# Editing a helical minibinder against a copper-binding protein

A methionine, the last of three in a short stretch of chain, lay at the center of the binding site on this copper-binding protein.

Target sequence: MKSLIKLTLATALAIGTVSGAFAQEFTKATVKKVDAKAKKVTLIHEELKSLEMPAMTMVFRVQDDAILEKLKEGANVEFVAERVNGKLTVTQVK

Starting minibinder, 82 residues: EEEEEEEEEEEEEFEEFFKEIKREFYPILNSEKKRRILERFLRRNRTRIYYLFRLYKRGDEEELKQMLENFEEVLFQELEEQ

Structure prediction before any mutation:
Amino acid sequence: MKSLIKLTLATALAIGTVSGAFAQEFTKATVKKVDAKAKKVTLIHEELKSLEMPAMTMVFRVQDDAILEKLKEGANVEFVAERVNGKLTVTQVK
Amino acid sequence: EEEEEEEEEEEEEFEEFFKEIKREFYPILNSEKKRRILERFLRRNRTRIYYLFRLYKRGDEEELKQMLENFEEVLFQELEEQ
């Protein structure tokens, strides 16, 4: 009873309560590739604490053209990512 | 008084998971050069594979699917750049 049910319950609770992280913390990254037509960017990013992700290379969606304009291949940027409709999305760049 | 067989079992499971990831992509790569890129990519991204493994062990199927799709997308970008 306890092992499988306990795992299931922990997963469900984790989904509902993680938004307490401070969303304004920027993460350093290098822009590896930009796909402007798909509104996607590939970032070599440092640890994403807000999403509990280690340093790695990932593809993110870009929500609007103003953010996309700031992302040039080869540039070093600082960014914020959130899940928008369940998808990893760059929501701020500075 | 039990030995730490659970830790050894988890390490074996991770190595099996790591091999499974490689086995998923090996047949669709059409050259030795691309397969070497995959090998190097996997070694450089062992932390990411472990992250995927942890998602798998927790039963976080939706997140695992998204992260595998993301991993695949990055891998193919690397392959096309060569």

That methionine, the target's M58, sat on a strand between T57 and V59, with K32, K33, K40 and R83 around the site. The binder faced it with helices 2 and 3. Structures and binding changes alike came from computation, and no measurement confirmed them. Each step edited the current lead, initially the starting design.

## E20→L and R58→K

The E20→L, R58→K mutant honestly looked like a wash in the prediction. Neither binder position, in helices 1 and 2 respectively, touched the target steadily before or after. Both edits were dropped.

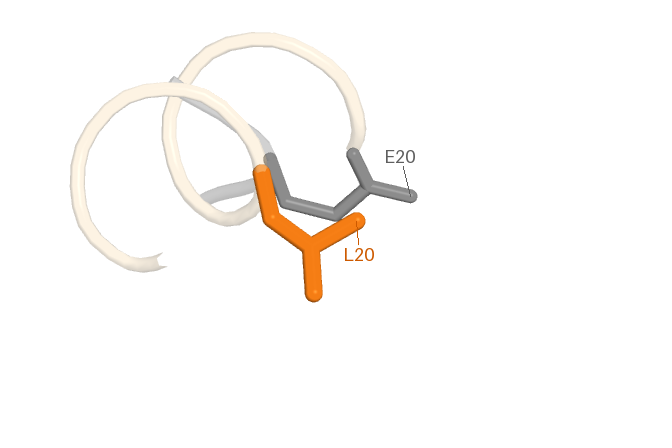
E20→L, with no target residue close enough to draw; in close-ups, old side chains are gray, new ones orange and target residues blue. The close-ups each come from a single predicted structure, whose polar contacts are dashed; only those that persist from model to model count as bonds in the text.

## K57→I, E63→D, E73→G and E81→P

For predicted binding, these edits were very harmful, and the variant could not be placed reliably. Binder K57 had lain outside the interface, but E63, E73 and E81 in helix 3 had formed salt bridges with target R83, K40 and K32, respectively. Aspartate shortens an acid's reach, while glycine and proline remove the charge and destabilize helices. Any of these could have contributed, and none was kept.

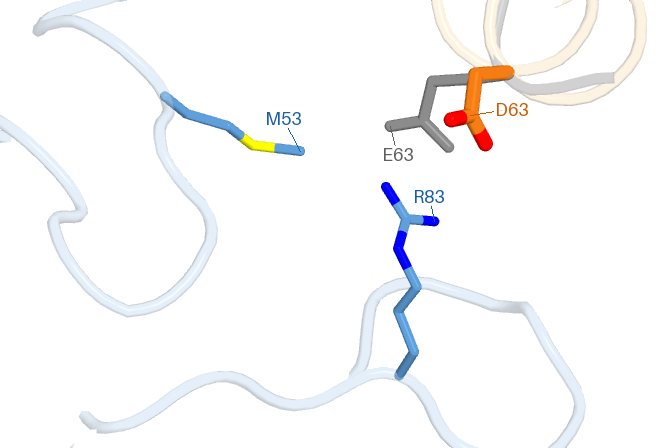
E63→D near target M53 and R83, with the variant laid onto the earlier pose.

## T47→Y and V74→L

With T47→Y and V74→L, predicted affinity fell, so the current lead stayed. In helix 2, threonine had rested against target P54, which tyrosine only grazed. In helix 3, leucine kept valine's contacts with target T57 and M58 and added V59, but binder Y51 lost target M56. The extra bulk may have disturbed the neighboring fit.

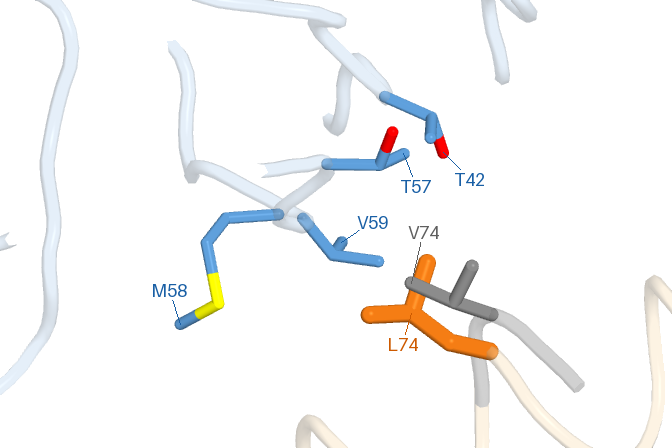
V74→L beside target T42, T57, M58 and V59.

## N70→L and E78→D

These edits left the modelled hold far looser, with no dependable placement, and were discarded. Binder N70 had lain against target M58 and V59 and hydrogen-bonded to the V59 backbone, which a leucine side chain cannot do. Shortening binder E78 may also have strained its salt bridge with target K32.

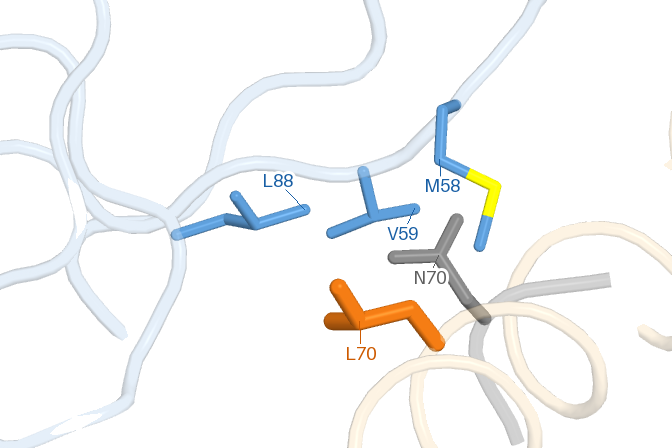
N70→L among target M58, V59 and L88.

## D60→Q and Q66→D

This mutant looked about even with the current lead in the prediction and was not kept. Binder loop position 60 stayed clear of the target. In helix 3, Q66 had hydrogen-bonded to target R83 and the G86 backbone, whereas aspartate formed a salt bridge with target K87, perhaps an even trade.

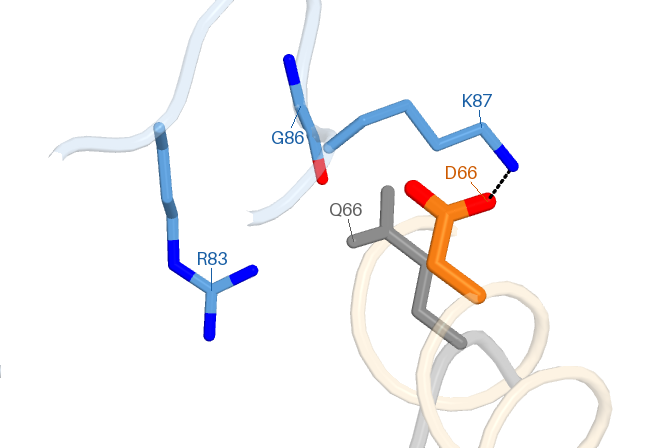
Q66→D near target R83, G86 and K87.

## V74→S and E81→W

Computed binding suffered badly from V74→S and E81→W, and no trustworthy pose emerged. Small, polar serine replaced the valine covering target T57 and M58, while tryptophan removed a salt bridge to target K32. Either loss could have mattered, and both edits were dropped.

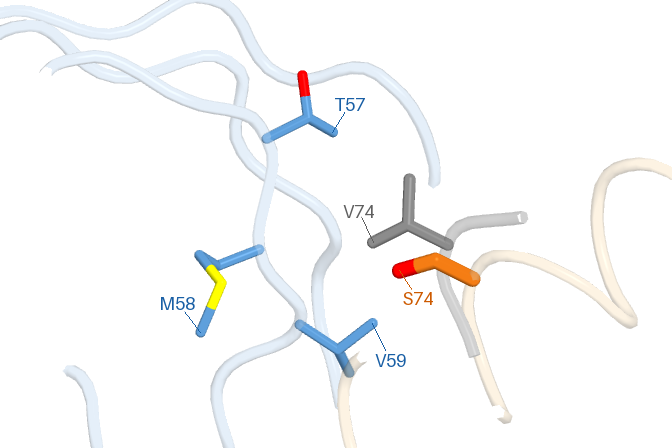
V74→S beside target T57, M58 and V59.

## D60→Q, Q66→E, E73→N and E78→G

Much predicted affinity was lost with this set, which gave no reliable pose and was discarded. Binder positions 60 and 66 had already tolerated glutamine and an acid, respectively. Suspicion therefore fell on removing the charges of E73 and E78, the partners of target K40 and K32.

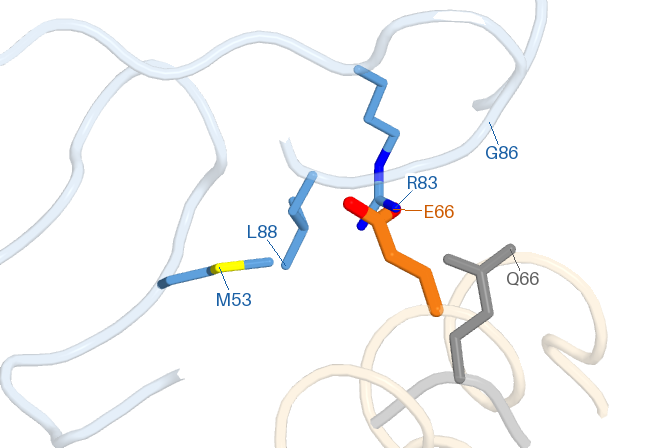
Q66→E near target M53, R83, G86 and L88, with the variant laid onto the earlier pose.

## R48→A

R48→A left the binder's predicted hold tighter, and the variant became the current lead. The arginine in helix 2 had lain against target M56 and hydrogen-bonded to the T57 backbone. Alanine gave up that bond but kept the M56 contact, and the pose shifted. A small, neutral side chain may have let the helix settle better against this methionine.

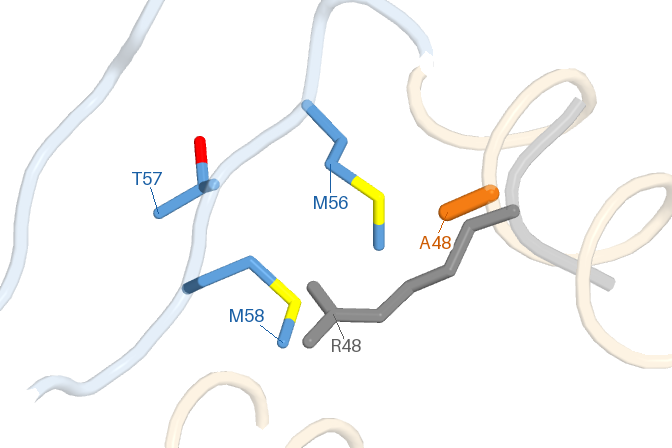
R48→A beside target M56, T57 and M58.

## E13→L, T47→S, E73→N and E81→L

Frankly, this mutant looked like a step backward in the model and was set aside. Binder position 13 remained outside the interface. As the pose moved, S47 only brushed target P54 and A55, N73 lost the salt bridge to target K40 and most contact with V59, and L81 could not pair with target K32. Lost charge pairing and looser packing were both plausible causes.

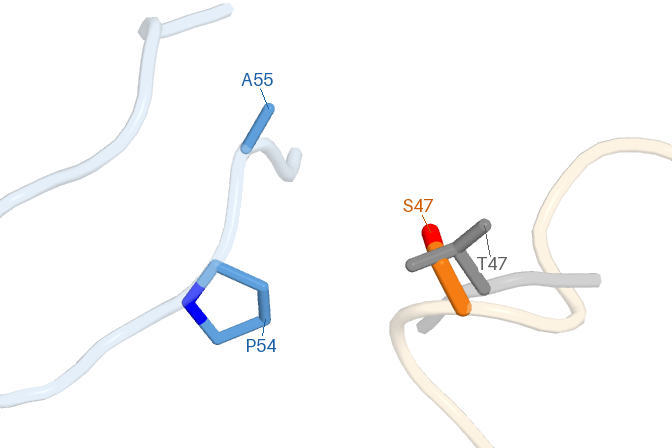
T47→S near target P54 and A55.

## V74→S

For predicted binding, V74→S alone was severely harmful, leaving no credible placement, and it was dropped. Valine's branched, nonpolar side chain had covered target T57 and M58, and serine presumably left that patch poorly filled. This edit could by itself have explained the earlier loss alongside E81→W.

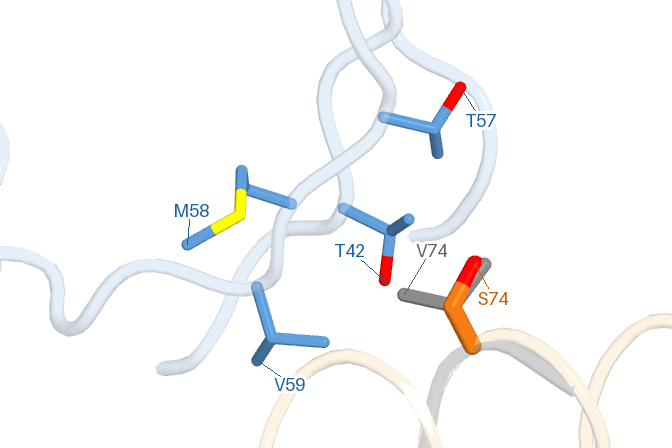
V74→S near target T42, T57, M58 and V59, with the variant laid onto the earlier pose.

## S31→T, R44→E, N45→H and R54→Q

As a result of these edits, predicted affinity rose, and all were carried forward. None of the original residues, in a binder loop and helix 2, had touched the target steadily, and afterward only H45 grazed target T57. The pose shifted, and binder Q77 stopped resting against target T42. Removing arginines may have suited the lysine-rich site, but the contacts did not explain the gain.

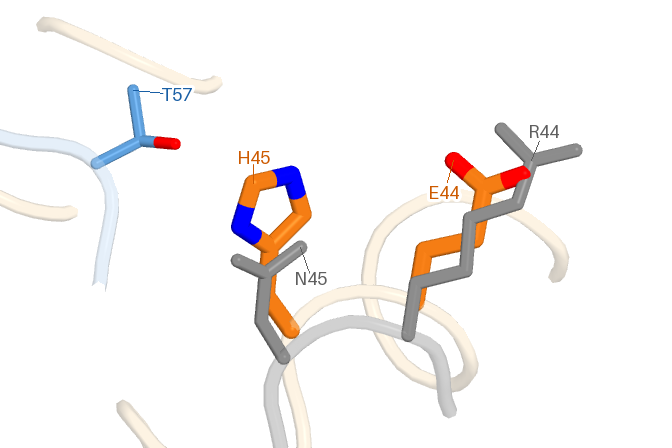
N45→H and R44→E, with target T57.

## E1→S and L75→F

This pair tightened the computed hold and joined the current lead. Neither the binder's first residue nor position 75 in helix 3 had steady target contact before or after, so the interface offered no explanation.

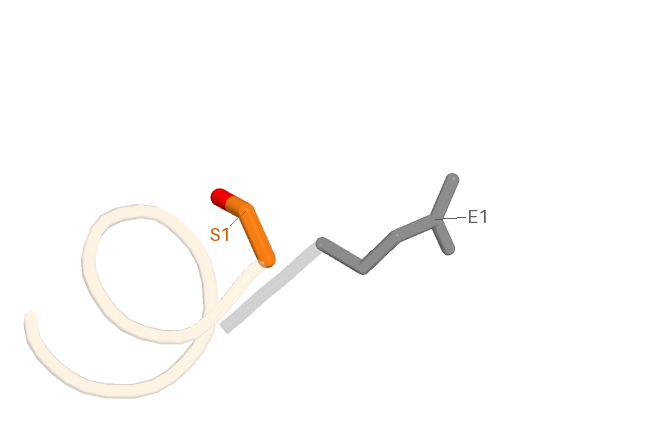
E1→S, with no target residue close enough to draw.

## Y51→M, E63→R, Q66→K and E78→R

This mutant looked like a long step backward in the prediction and was discarded. In a shifted pose, binder M51 kept target P54 and M56 but lost tyrosine's contact with M53, and binder A48 lost M56. Binder R63 paired with target E52 but sat beside its former partner R83, now a like charge, and binder R78 lost target K32. Binder K66 only skimmed target G86, where glutamine's contact had already faded. The charge reversals were likely, though unisolated, causes.

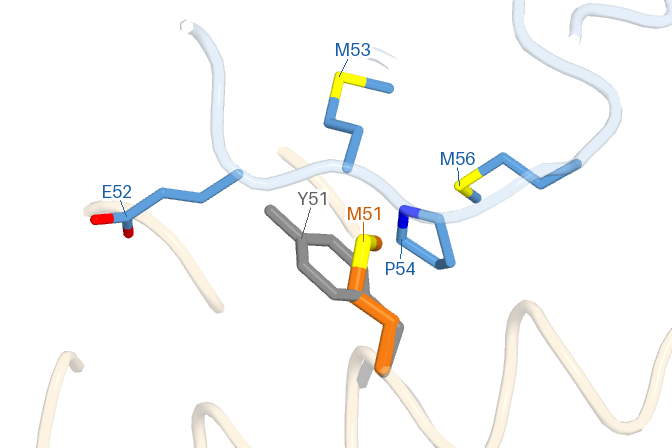
Y51→M among target E52, M53, P54 and M56.

## F18→R, R43→K, I49→L and Q66→K

For modelled binding, these edits were inconsequential despite a shift in pose, and none was kept. Binder positions 18, 43 and 49 made no steady target contact. Lysine at 66 lost glutamine's faint touch on target R83 and still brushed G86, suggesting it had mattered little in the previous step.

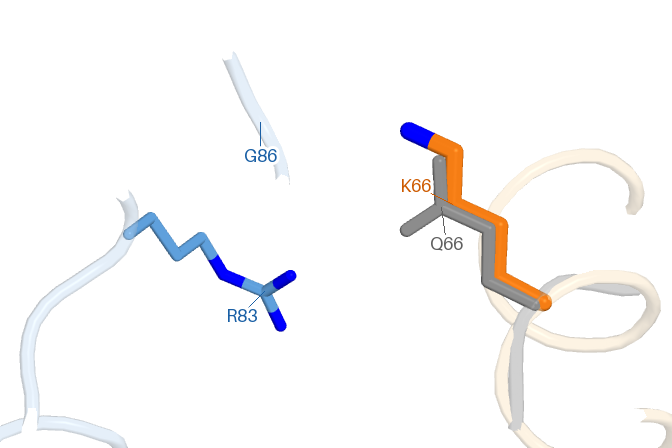
Q66→K near target R83 and G86.

## E6→S and Y56→L

Predicted affinity was neither gained nor lost with E6→S and Y56→L, so the current lead stood. These binder positions, in helices 1 and 2, stayed outside the interface.

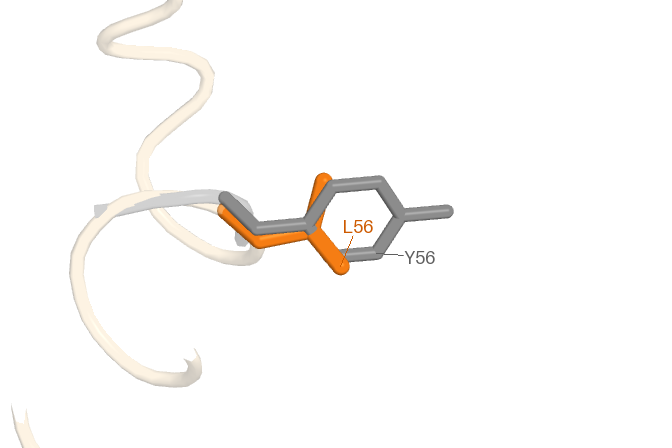
Y56→L, with no target residue close enough to draw.

## E15→K, K57→R, E69→D and F75→L

These edits left the predicted hold about as it was and were not kept. None of these binder positions engaged the target before or after. Restoring leucine at 75 had no evident cost in this company, which cautioned against crediting phenylalanine for the earlier gain.

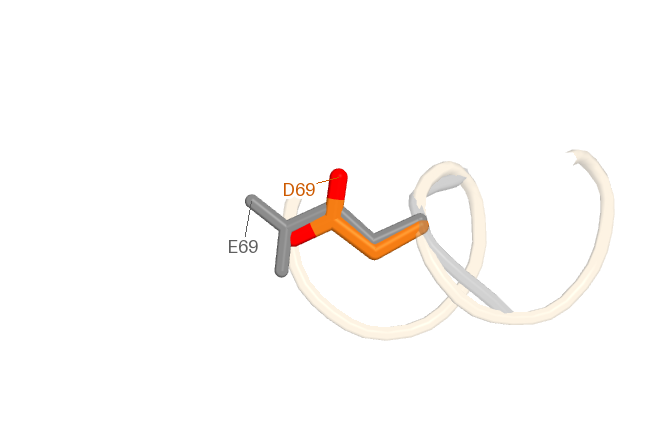
E69→D, with the old binder laid onto the new pose and no target residue close enough to draw.

## What the target wants from a binder

The best design carried E1→S, S31→T, R44→E, N45→H, R48→A, R54→Q and L75→F. Its modelled interface was confident, and its predicted binding was far better than the start's.

Final sequence: SEEEEEEEEEEEEFEEFFKEIKREFYPILNTEKKRRILERFLREHRTAIYYLFQLYKRGDEEELKQMLENFEEVFFQELEEQ

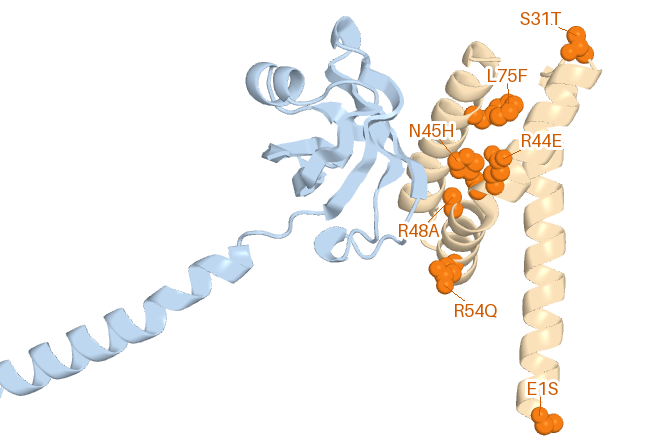
The final complex, with the target pale blue, the binder pale orange and side chains that differ from the start as orange spheres.

The predictions favored a snug, largely nonpolar center. Binder V74 covered target T57 and M58, M67 met M58 and L88, and N70 offered an amide to the V59 backbone. In helix 2, binder T47, a small A48 and an aromatic Y51 lay along the target's M53 to M56 stretch.

Around that center, the predictions favored glutamates: binder E63 for target R83, E73 for K40, E78 and E81 for K32, and E80 for K33. Binder Q77 added a hydrogen bond to target T42, while position 66 was permissive.

Single edits argued against serine at binder position 74 and arginine at 48. Combined edits argued, less directly, against extra bulk at 47 or 74, losing the amide at 70, and shortening, neutralizing or reversing the acids that faced the target's positive rim.